A nanobody against a Salinigranum HalOD1 domain

A phenylalanine, bulky between its serine and glycine neighbours, stands out on a strand of the target, the HalOD1 output domain-containing protein from Salinigranum. The binder is a nanobody of 126 residues. All structures and binding outcomes here are computed estimates, not measurements.

Target sequence: MADSDRHAVDGEPRQYSRDTTSPCSHAIVSAVATHLDCSPLDLEPLYLRVDPDALDALVDRQTGDTRTLSVSFGFAGCTVDADRHRIHVARDADTTLPDH

Starting nanobody: QVQLQESGGGLVQAGGSLRLSCAASGSISRFAFMGWYRQAPGKEREFVAGILYFGNTAYADSVKGRFTISRDNAKNTVYLQMNSLKPEDTAVYYCAVSRLFIYLGPEYFGGRGDYWGQGTQVTVSS

Folding the sequences together gives this model.
Amino acid sequence: MADSDRHAVDGEPRQYSRDTTSPCSHAIVSAVATHLDCSPLDLEPLYLRVDPDALDALVDRQTGDTRTLSVSFGFAGCTVDADRHRIHVARDADTTLPDH
Amino acid sequence: QVQLQESGGGLVQAGGSLRLSCAASGSISRFAFMGWYRQAPGKEREFVAGILYFGNTAYADSVKGRFTISRDNAKNTVYLQMNSLKPEDTAVYYCAVSRLFIYLGPEYFGGRGDYWGQGTQVTVSS
């Protein structure tokens, strides 16, 4: 049972290129599912964290190309940074003793 | 749900150095933004420096070249190395973090924090 050599298992940050013909919200879900090596259907719904339509409008409506608007937030146990061209994903580290 | 513990403040002579630390603990394990703000007596709280999870940084003009922000994502800890301190750096320094951050370029890096520390006093004598 060899693991895939393509991706480190311990949350090494990765960047995923976007297909600009698809919405930012779809790209995020796909990138995170790929990062976690799971189906997009296994993830919590994105709308629990951000409004997907508002996100798409904010990120994808930019017309300039020299300044990049990006949005950073937590989703599905990952930290995500998304702009018009790429999705940057890192898996959250375990907190050894949650203080609650 | 989030506790922020600042440390490293104190009294130092002008030209000296201090290193502030802020560790985040609680039910939230990761923050998109971590940063430092300060408030001198009788003045409004002002942004000092900020850093995003993936490493982008920004600094107030008054501290550029003298202060360096960094973070250790595994420890949920943000640091501020303060060199060449001046009396006008005297203030209470506050750590702030947030889970959501919108980046609009270096000029808009000092967003609002969702969680704030109690503050640590930095006093720079002439």

Numbering is sequential along each chain, not by an antibody scheme. Every mutation is in the binder, and each variant is built on the best design so far. Initially that is the starting nanobody, which has no reliable placement on the target.

The first variant combines p.Phe54Leu in CDR2 with p.Tyr103Gly in CDR3. The predicted binding outcome, relative to the start, is a loss. Both loops give up an aromatic ring, but neither design docks convincingly, so contacts cannot explain the result.

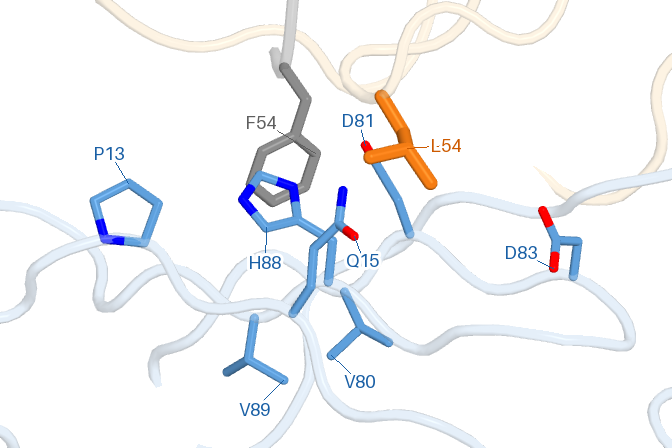
The p.Phe54Leu site near target Val80, Asp81 and His88, with the old side chain gray, the new one orange and target residues blue. Throughout, dashed lines are the polar contacts of just the one model drawn; the discussion ignores those that don't recur across predictions.

The variant with p.Ser29Phe in CDR1, p.Tyr53Phe and p.Phe54Asp in CDR2, and p.Tyr103Phe in CDR3 is predicted to bind less strongly than the start. It removes hydroxyls, adds a ring to CDR1 and puts a charge in CDR2, with no dependable complex to interpret.

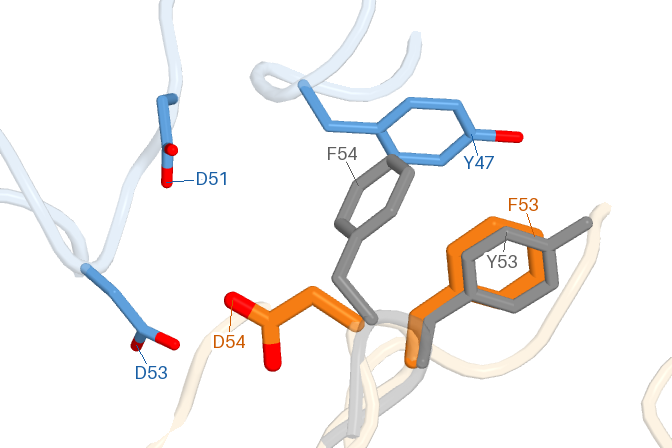
Mutations p.Phe54Asp and p.Tyr53Phe near target Tyr47, Asp51 and Asp53, with the old binder overlaid on the new pose.

With p.Tyr53Gln and p.Tyr103Gly, the modelled hold on the target is looser than that of the start. Aromatic surface gives way to an amide and a flexible glycine, but the placement remains too uncertain to suggest a cause.

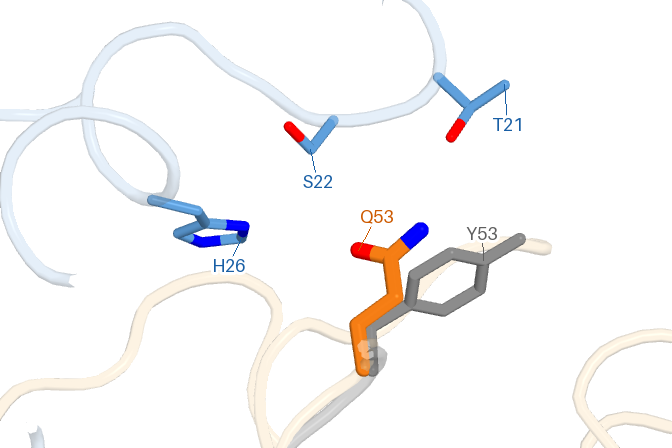
Mutation p.Tyr53Gln near target Thr21, Ser22 and His26, with the old binder overlaid on the new pose.

For p.Tyr103Arg and p.Tyr108Phe, both in CDR3, the expected effect on affinity is beneficial. A defined complex appears, in which binder Arg103 lies against target Ser70 and their backbones hydrogen-bond, as neighbouring strands do. This holds despite the nearby positive charge of target Arg86. Binder Phe108 makes no lasting contact, though the two mutations are not tested apart. Both carry forward.

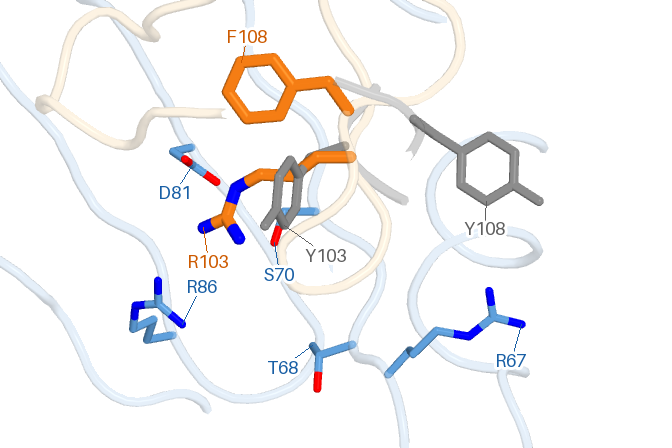
Mutations p.Tyr103Arg and p.Tyr108Phe with target Ser70, Asp81 and Arg86.

Combining p.Arg30Tyr, p.Leu52Tyr, p.Arg99Ile and p.Ile102Leu gives a large predicted loss against the best design so far. Beforehand, binder Arg30 in CDR1 forms a salt bridge with target Asp92, and binder Ile102 nestles against the hydrophobic target residues Leu69 and Val71. Binder Leu52 grazes target Ser72, and binder Arg99 sits near target Arg49. Afterwards no reliable placement remains, perhaps through lost charge pairing or altered fit.

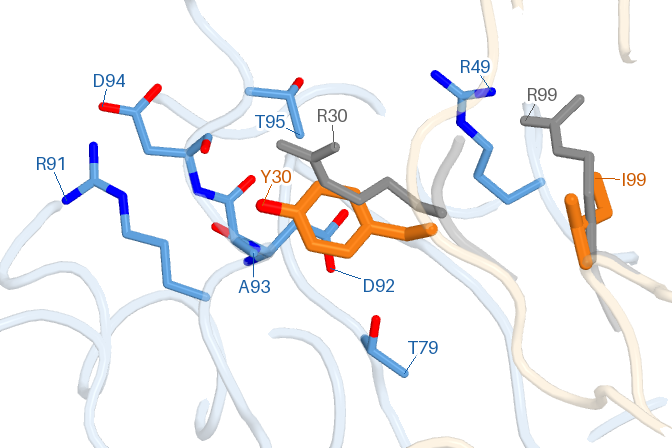
Mutations p.Arg30Tyr and p.Arg99Ile overlaid on the earlier pose, near target Asp92 and Arg49.

The variant carrying p.Ala32Leu in CDR1 and p.Asn56His in CDR2 is expected to bind far less strongly. Binder Ala32 rests against target Ser72, while binder Asn56 only brushes target Asp81. With both enlarged, the docking becomes uncertain, possibly because leucine cannot fit where a methyl group does.

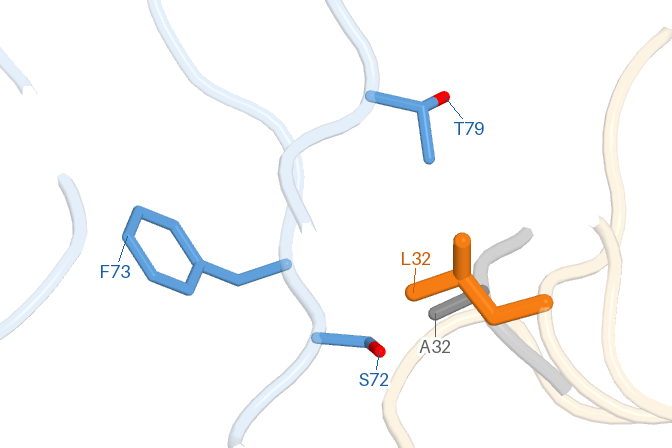
Mutation p.Ala32Leu with target Ser72, Phe73 and Thr79.

With p.Arg99Gly and p.Leu100Gly in CDR3, the computed hold is far looser. Binder Arg99 no longer brings its like charge toward target Arg49, but the Leu100 side chain that meets target Phe73 also goes, and the complex loses definition. Adjacent glycines may leave the loop too floppy and short of hydrophobic surface.

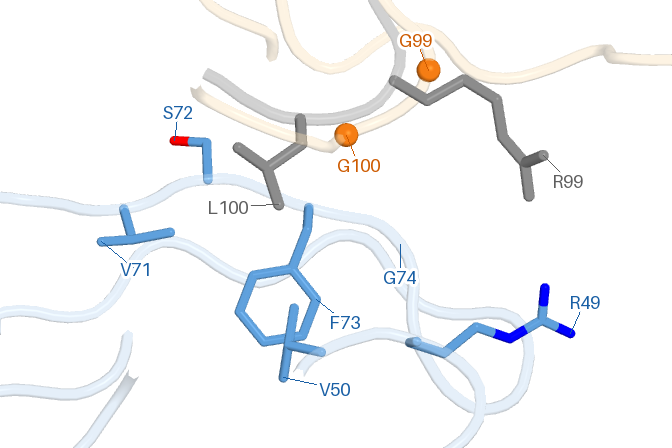
Mutations p.Leu100Gly and p.Arg99Gly overlaid on the earlier pose, near target Arg49 and Phe73.

For p.Ser29Tyr, p.Tyr53Asp, p.Leu100Ala and p.Leu104Val, the predicted effect on affinity is strongly detrimental. In the parent, binder Tyr53 leans on target Thr79, binder Leu100 on target Phe73, and binder Leu104 on target Arg67 and Leu69, while binder Ser29 skims target Thr95. The variant cannot be placed reliably, plausibly because several packing side chains shrink at once.

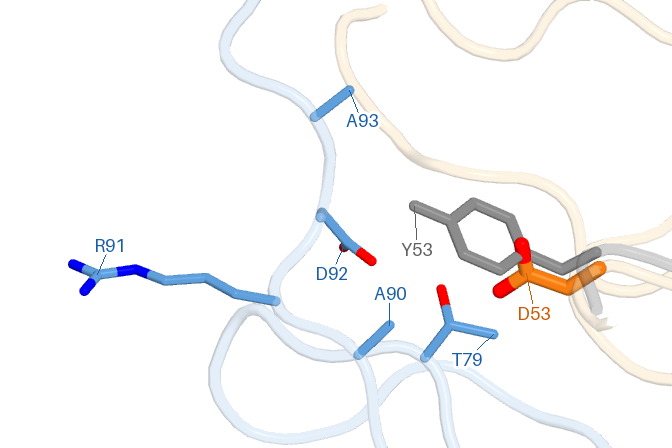
Mutation p.Tyr53Asp overlaid on the earlier pose, near target Thr79, Ala90 and Asp92.

For p.Leu104Thr and p.Glu107Tyr in CDR3, the computed binding outcome is a loss. Binder Thr104 still meets target Leu69 but no longer reaches target Arg67, which binder position 107 only grazes before and after. A new contact between binder Leu100 and target Val71 apparently does not compensate. The longer, nonpolar leucine may cover this patch better than threonine.

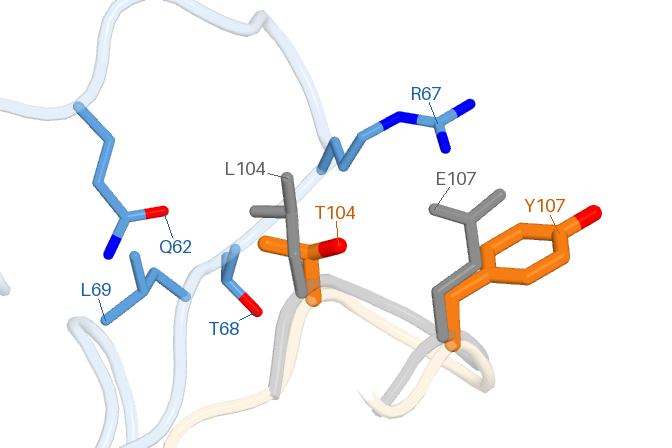
Mutations p.Leu104Thr and p.Glu107Tyr with target Arg67, Thr68 and Leu69.

The CDR1 variant with p.Ser27Lys and p.Ala32Leu is predicted to bind far less strongly. Binder Ser27 has no stable contact to lose, whereas binder Ala32 abuts target Ser72. Both variants containing Leu32 lose their defined placement, which suggests crowding, although that mutation never appears alone.

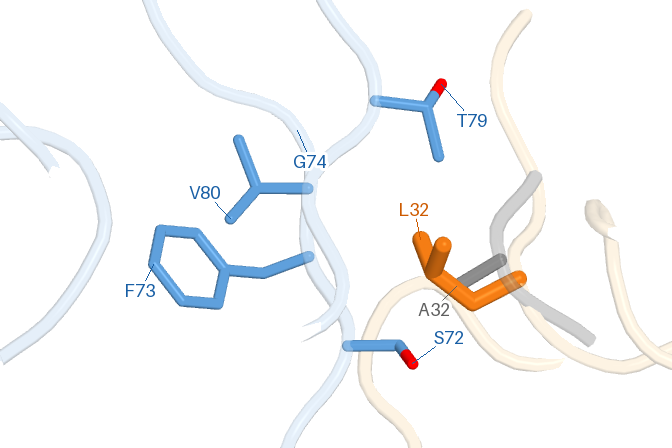
Mutation p.Ala32Leu with target Ser72, Gly74 and Thr79.

With p.Arg30Lys, p.Leu52Phe, p.Tyr53Gln and p.Phe54Tyr, the modelled hold is far looser. In the parent, binder Phe54 spreads over target Pro13 and the target strand segments Thr79 to Asp81 and His88 to Ala90. An added hydroxyl may fit poorly there. The other mutations alter the side chains facing target Asp92, Ser72 and Thr79, however, and no trustworthy complex remains to separate the causes.

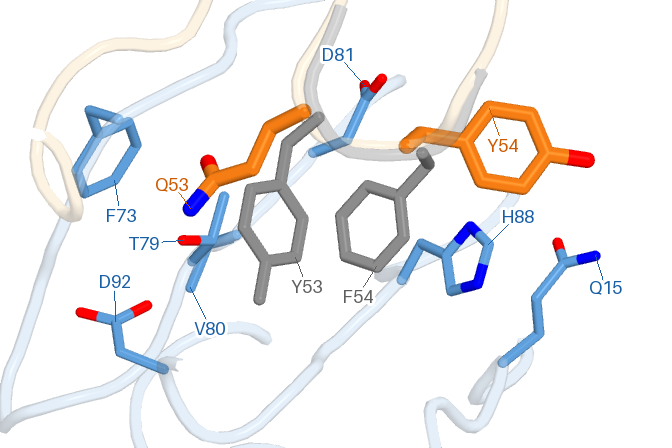
Mutations p.Phe54Tyr and p.Tyr53Gln overlaid on the earlier pose, near target Thr79, Asp81 and His88.

For p.Ala58Gly in CDR2 with p.Arg99Leu, p.Leu100Val and p.Gly111Ala in CDR3, the expected effect on affinity is beneficial. Binder Leu99 lightly meets target Ser72, Phe73 and Gly74, and binder Val100 keeps the contact with target Phe73. Binder positions 58 and 111 have no persistent partner before or after. Removing repulsion from target Arg49 may help when hydrophobic contacts survive, although earlier combinations that also remove this charge fare badly. All four mutations carry forward.

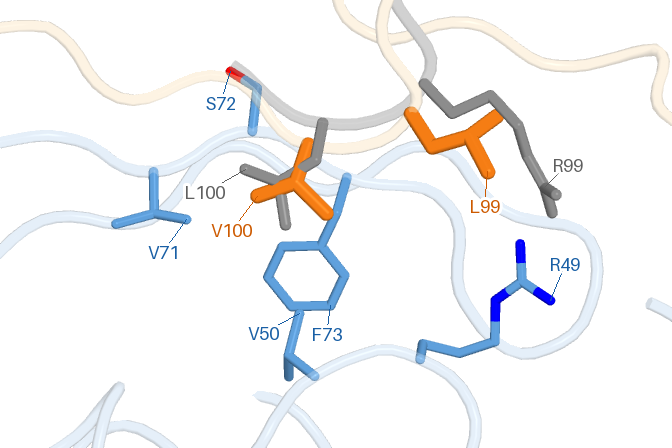
Mutations p.Leu100Val and p.Arg99Leu with target Arg49, Ser72 and Phe73.

Pairing p.Arg30Ser with p.Leu52Val gives a large predicted gain over the best design so far. In that parent, binder Arg30 lies along target Cys78, Thr79 and Asp92, with a hydrogen bond to Thr79 and a salt bridge to Asp92. Binder Ser30 instead hydrogen-bonds to both, and its neighbour Ser29 now touches and hydrogen-bonds to target Asp92. Binder Val52 gives up leucine's faint contacts with target Ser72 and Asp81. Shorter side chains may let the loops settle closer, but neither mutation is isolated. Both are kept.

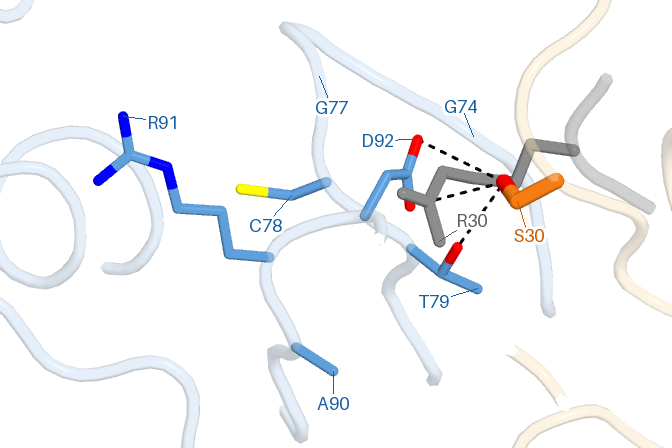
Mutation p.Arg30Ser with target Cys78, Thr79 and Asp92.

The CDR3 variant with p.Pro106Asp and p.Glu107Asp is predicted to bind about as strongly. Binder position 106 has no regular partner either way. Binder Glu107 by now forms a salt bridge with target Arg67, which the shorter aspartate loses, and binder Ser29 loses its packing against target Asp92. The bridge therefore seems dispensable. The variant is not adopted.

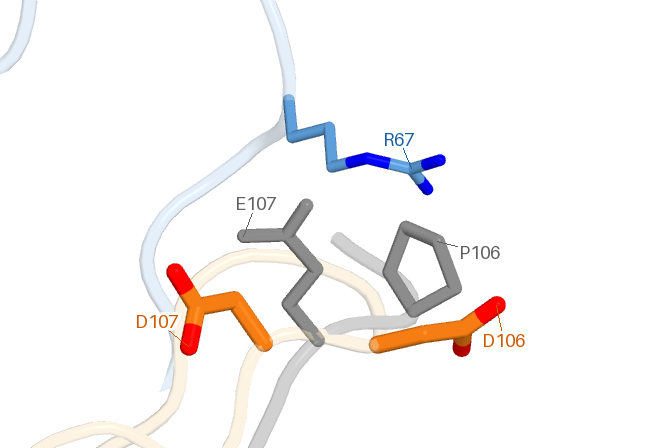
Mutations p.Glu107Asp and p.Pro106Asp with target Arg67.

With p.Phe54Glu, p.Arg103Tyr, p.Gly105Ser and p.Glu107Tyr, the computed hold is far looser. Binder Glu54 gains a salt bridge to target Arg86, but covers less surface than the ring and brings a negative charge close to target Asp81. Binder Tyr103 replaces the salt bridge that Arg103 now makes to target Asp81 with a hydrogen bond and packing, and binder Tyr107 merely leans on target Arg67. Binder positions 103 and 105 keep their backbone bonds to target Ser70 and Thr68, so the cost probably lies in side-chain interactions.

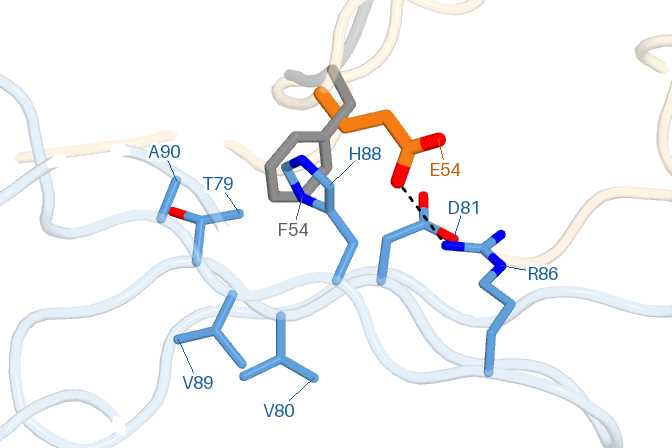
Mutation p.Phe54Glu with target Asp81, Arg86 and His88.

For p.Ser29Tyr, p.Tyr53Asp, p.Phe54Tyr and p.Phe101Leu, the predicted effect on affinity is strongly detrimental. Binder position 29 leaves target Asp92 for target Arg49. Binder Asp53 only brushes target His88 and Ala90, where tyrosine rested on Thr79 and Ala90. Binder Tyr54 abandons the broad patch under Phe54 and just reaches target Thr95. Binder Leu101 preserves the backbone bond to target Ser72, but binder Arg103 loses its packing against target Ser70. Together these changes suggest that the nanobody shifts on the target.

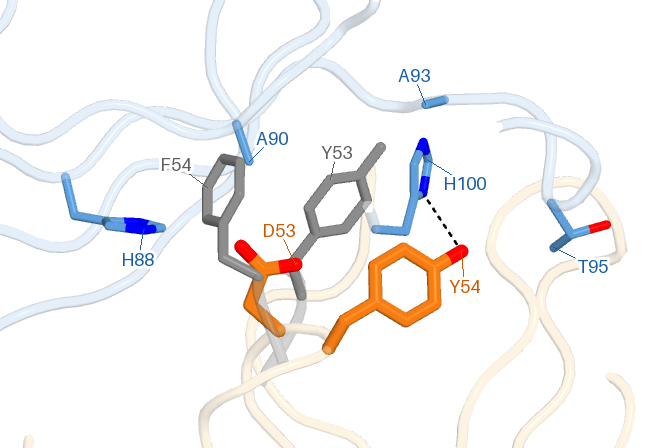
Mutations p.Phe54Tyr and p.Tyr53Asp near target His88, Ala90 and Thr95, with the old binder overlaid on the new pose.

The best design overall carries p.Arg30Ser, p.Leu52Val, p.Ala58Gly, p.Arg99Leu, p.Leu100Val, p.Tyr103Arg, p.Tyr108Phe and p.Gly111Ala. It is predicted to bind far better than the start, through a confidently modelled interface.

Final sequence: QVQLQESGGGLVQAGGSLRLSCAASGSISSFAFMGWYRQAPGKEREFVAGIVYFGNTGYADSVKGRFTISRDNAKNTVYLQMNSLKPEDTAVYYCAVSLVFIRLGPEFFGARGDYWGQGTQVTVSS

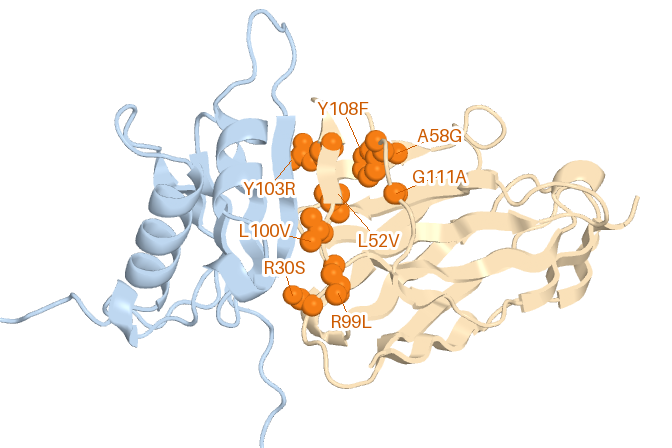
The final complex, with the target pale blue, the binder pale orange and side chains that differ from the start as orange spheres.

The predictions favor a CDR3 that runs alongside the target's backbone, with binder positions 101, 103 and 105 hydrogen-bonded to target Ser72, Ser70 and Thr68. Around that pairing they favor aliphatic side chains at binder positions 99, 100, 102 and 104, near target Leu69, Val71 and Phe73, and an arginine at 103 that can reach target Asp81. In CDR2, they favor aromatic Tyr53 and Phe54 over the target strands bearing Thr79 and Ala90. In CDR1, they favor small residues: Ser29 and Ser30 for hydrogen bonds around target Asp92, and Ala32 against target Ser72.

The modelled outcomes argue against bulk at binder positions 29 and 32, replacing Tyr53, a charge or hydroxyl at 54, glycines at 99 and 100, and a shorter side chain at 104. Because every variant combines mutations, each of these single-position preferences is an inference.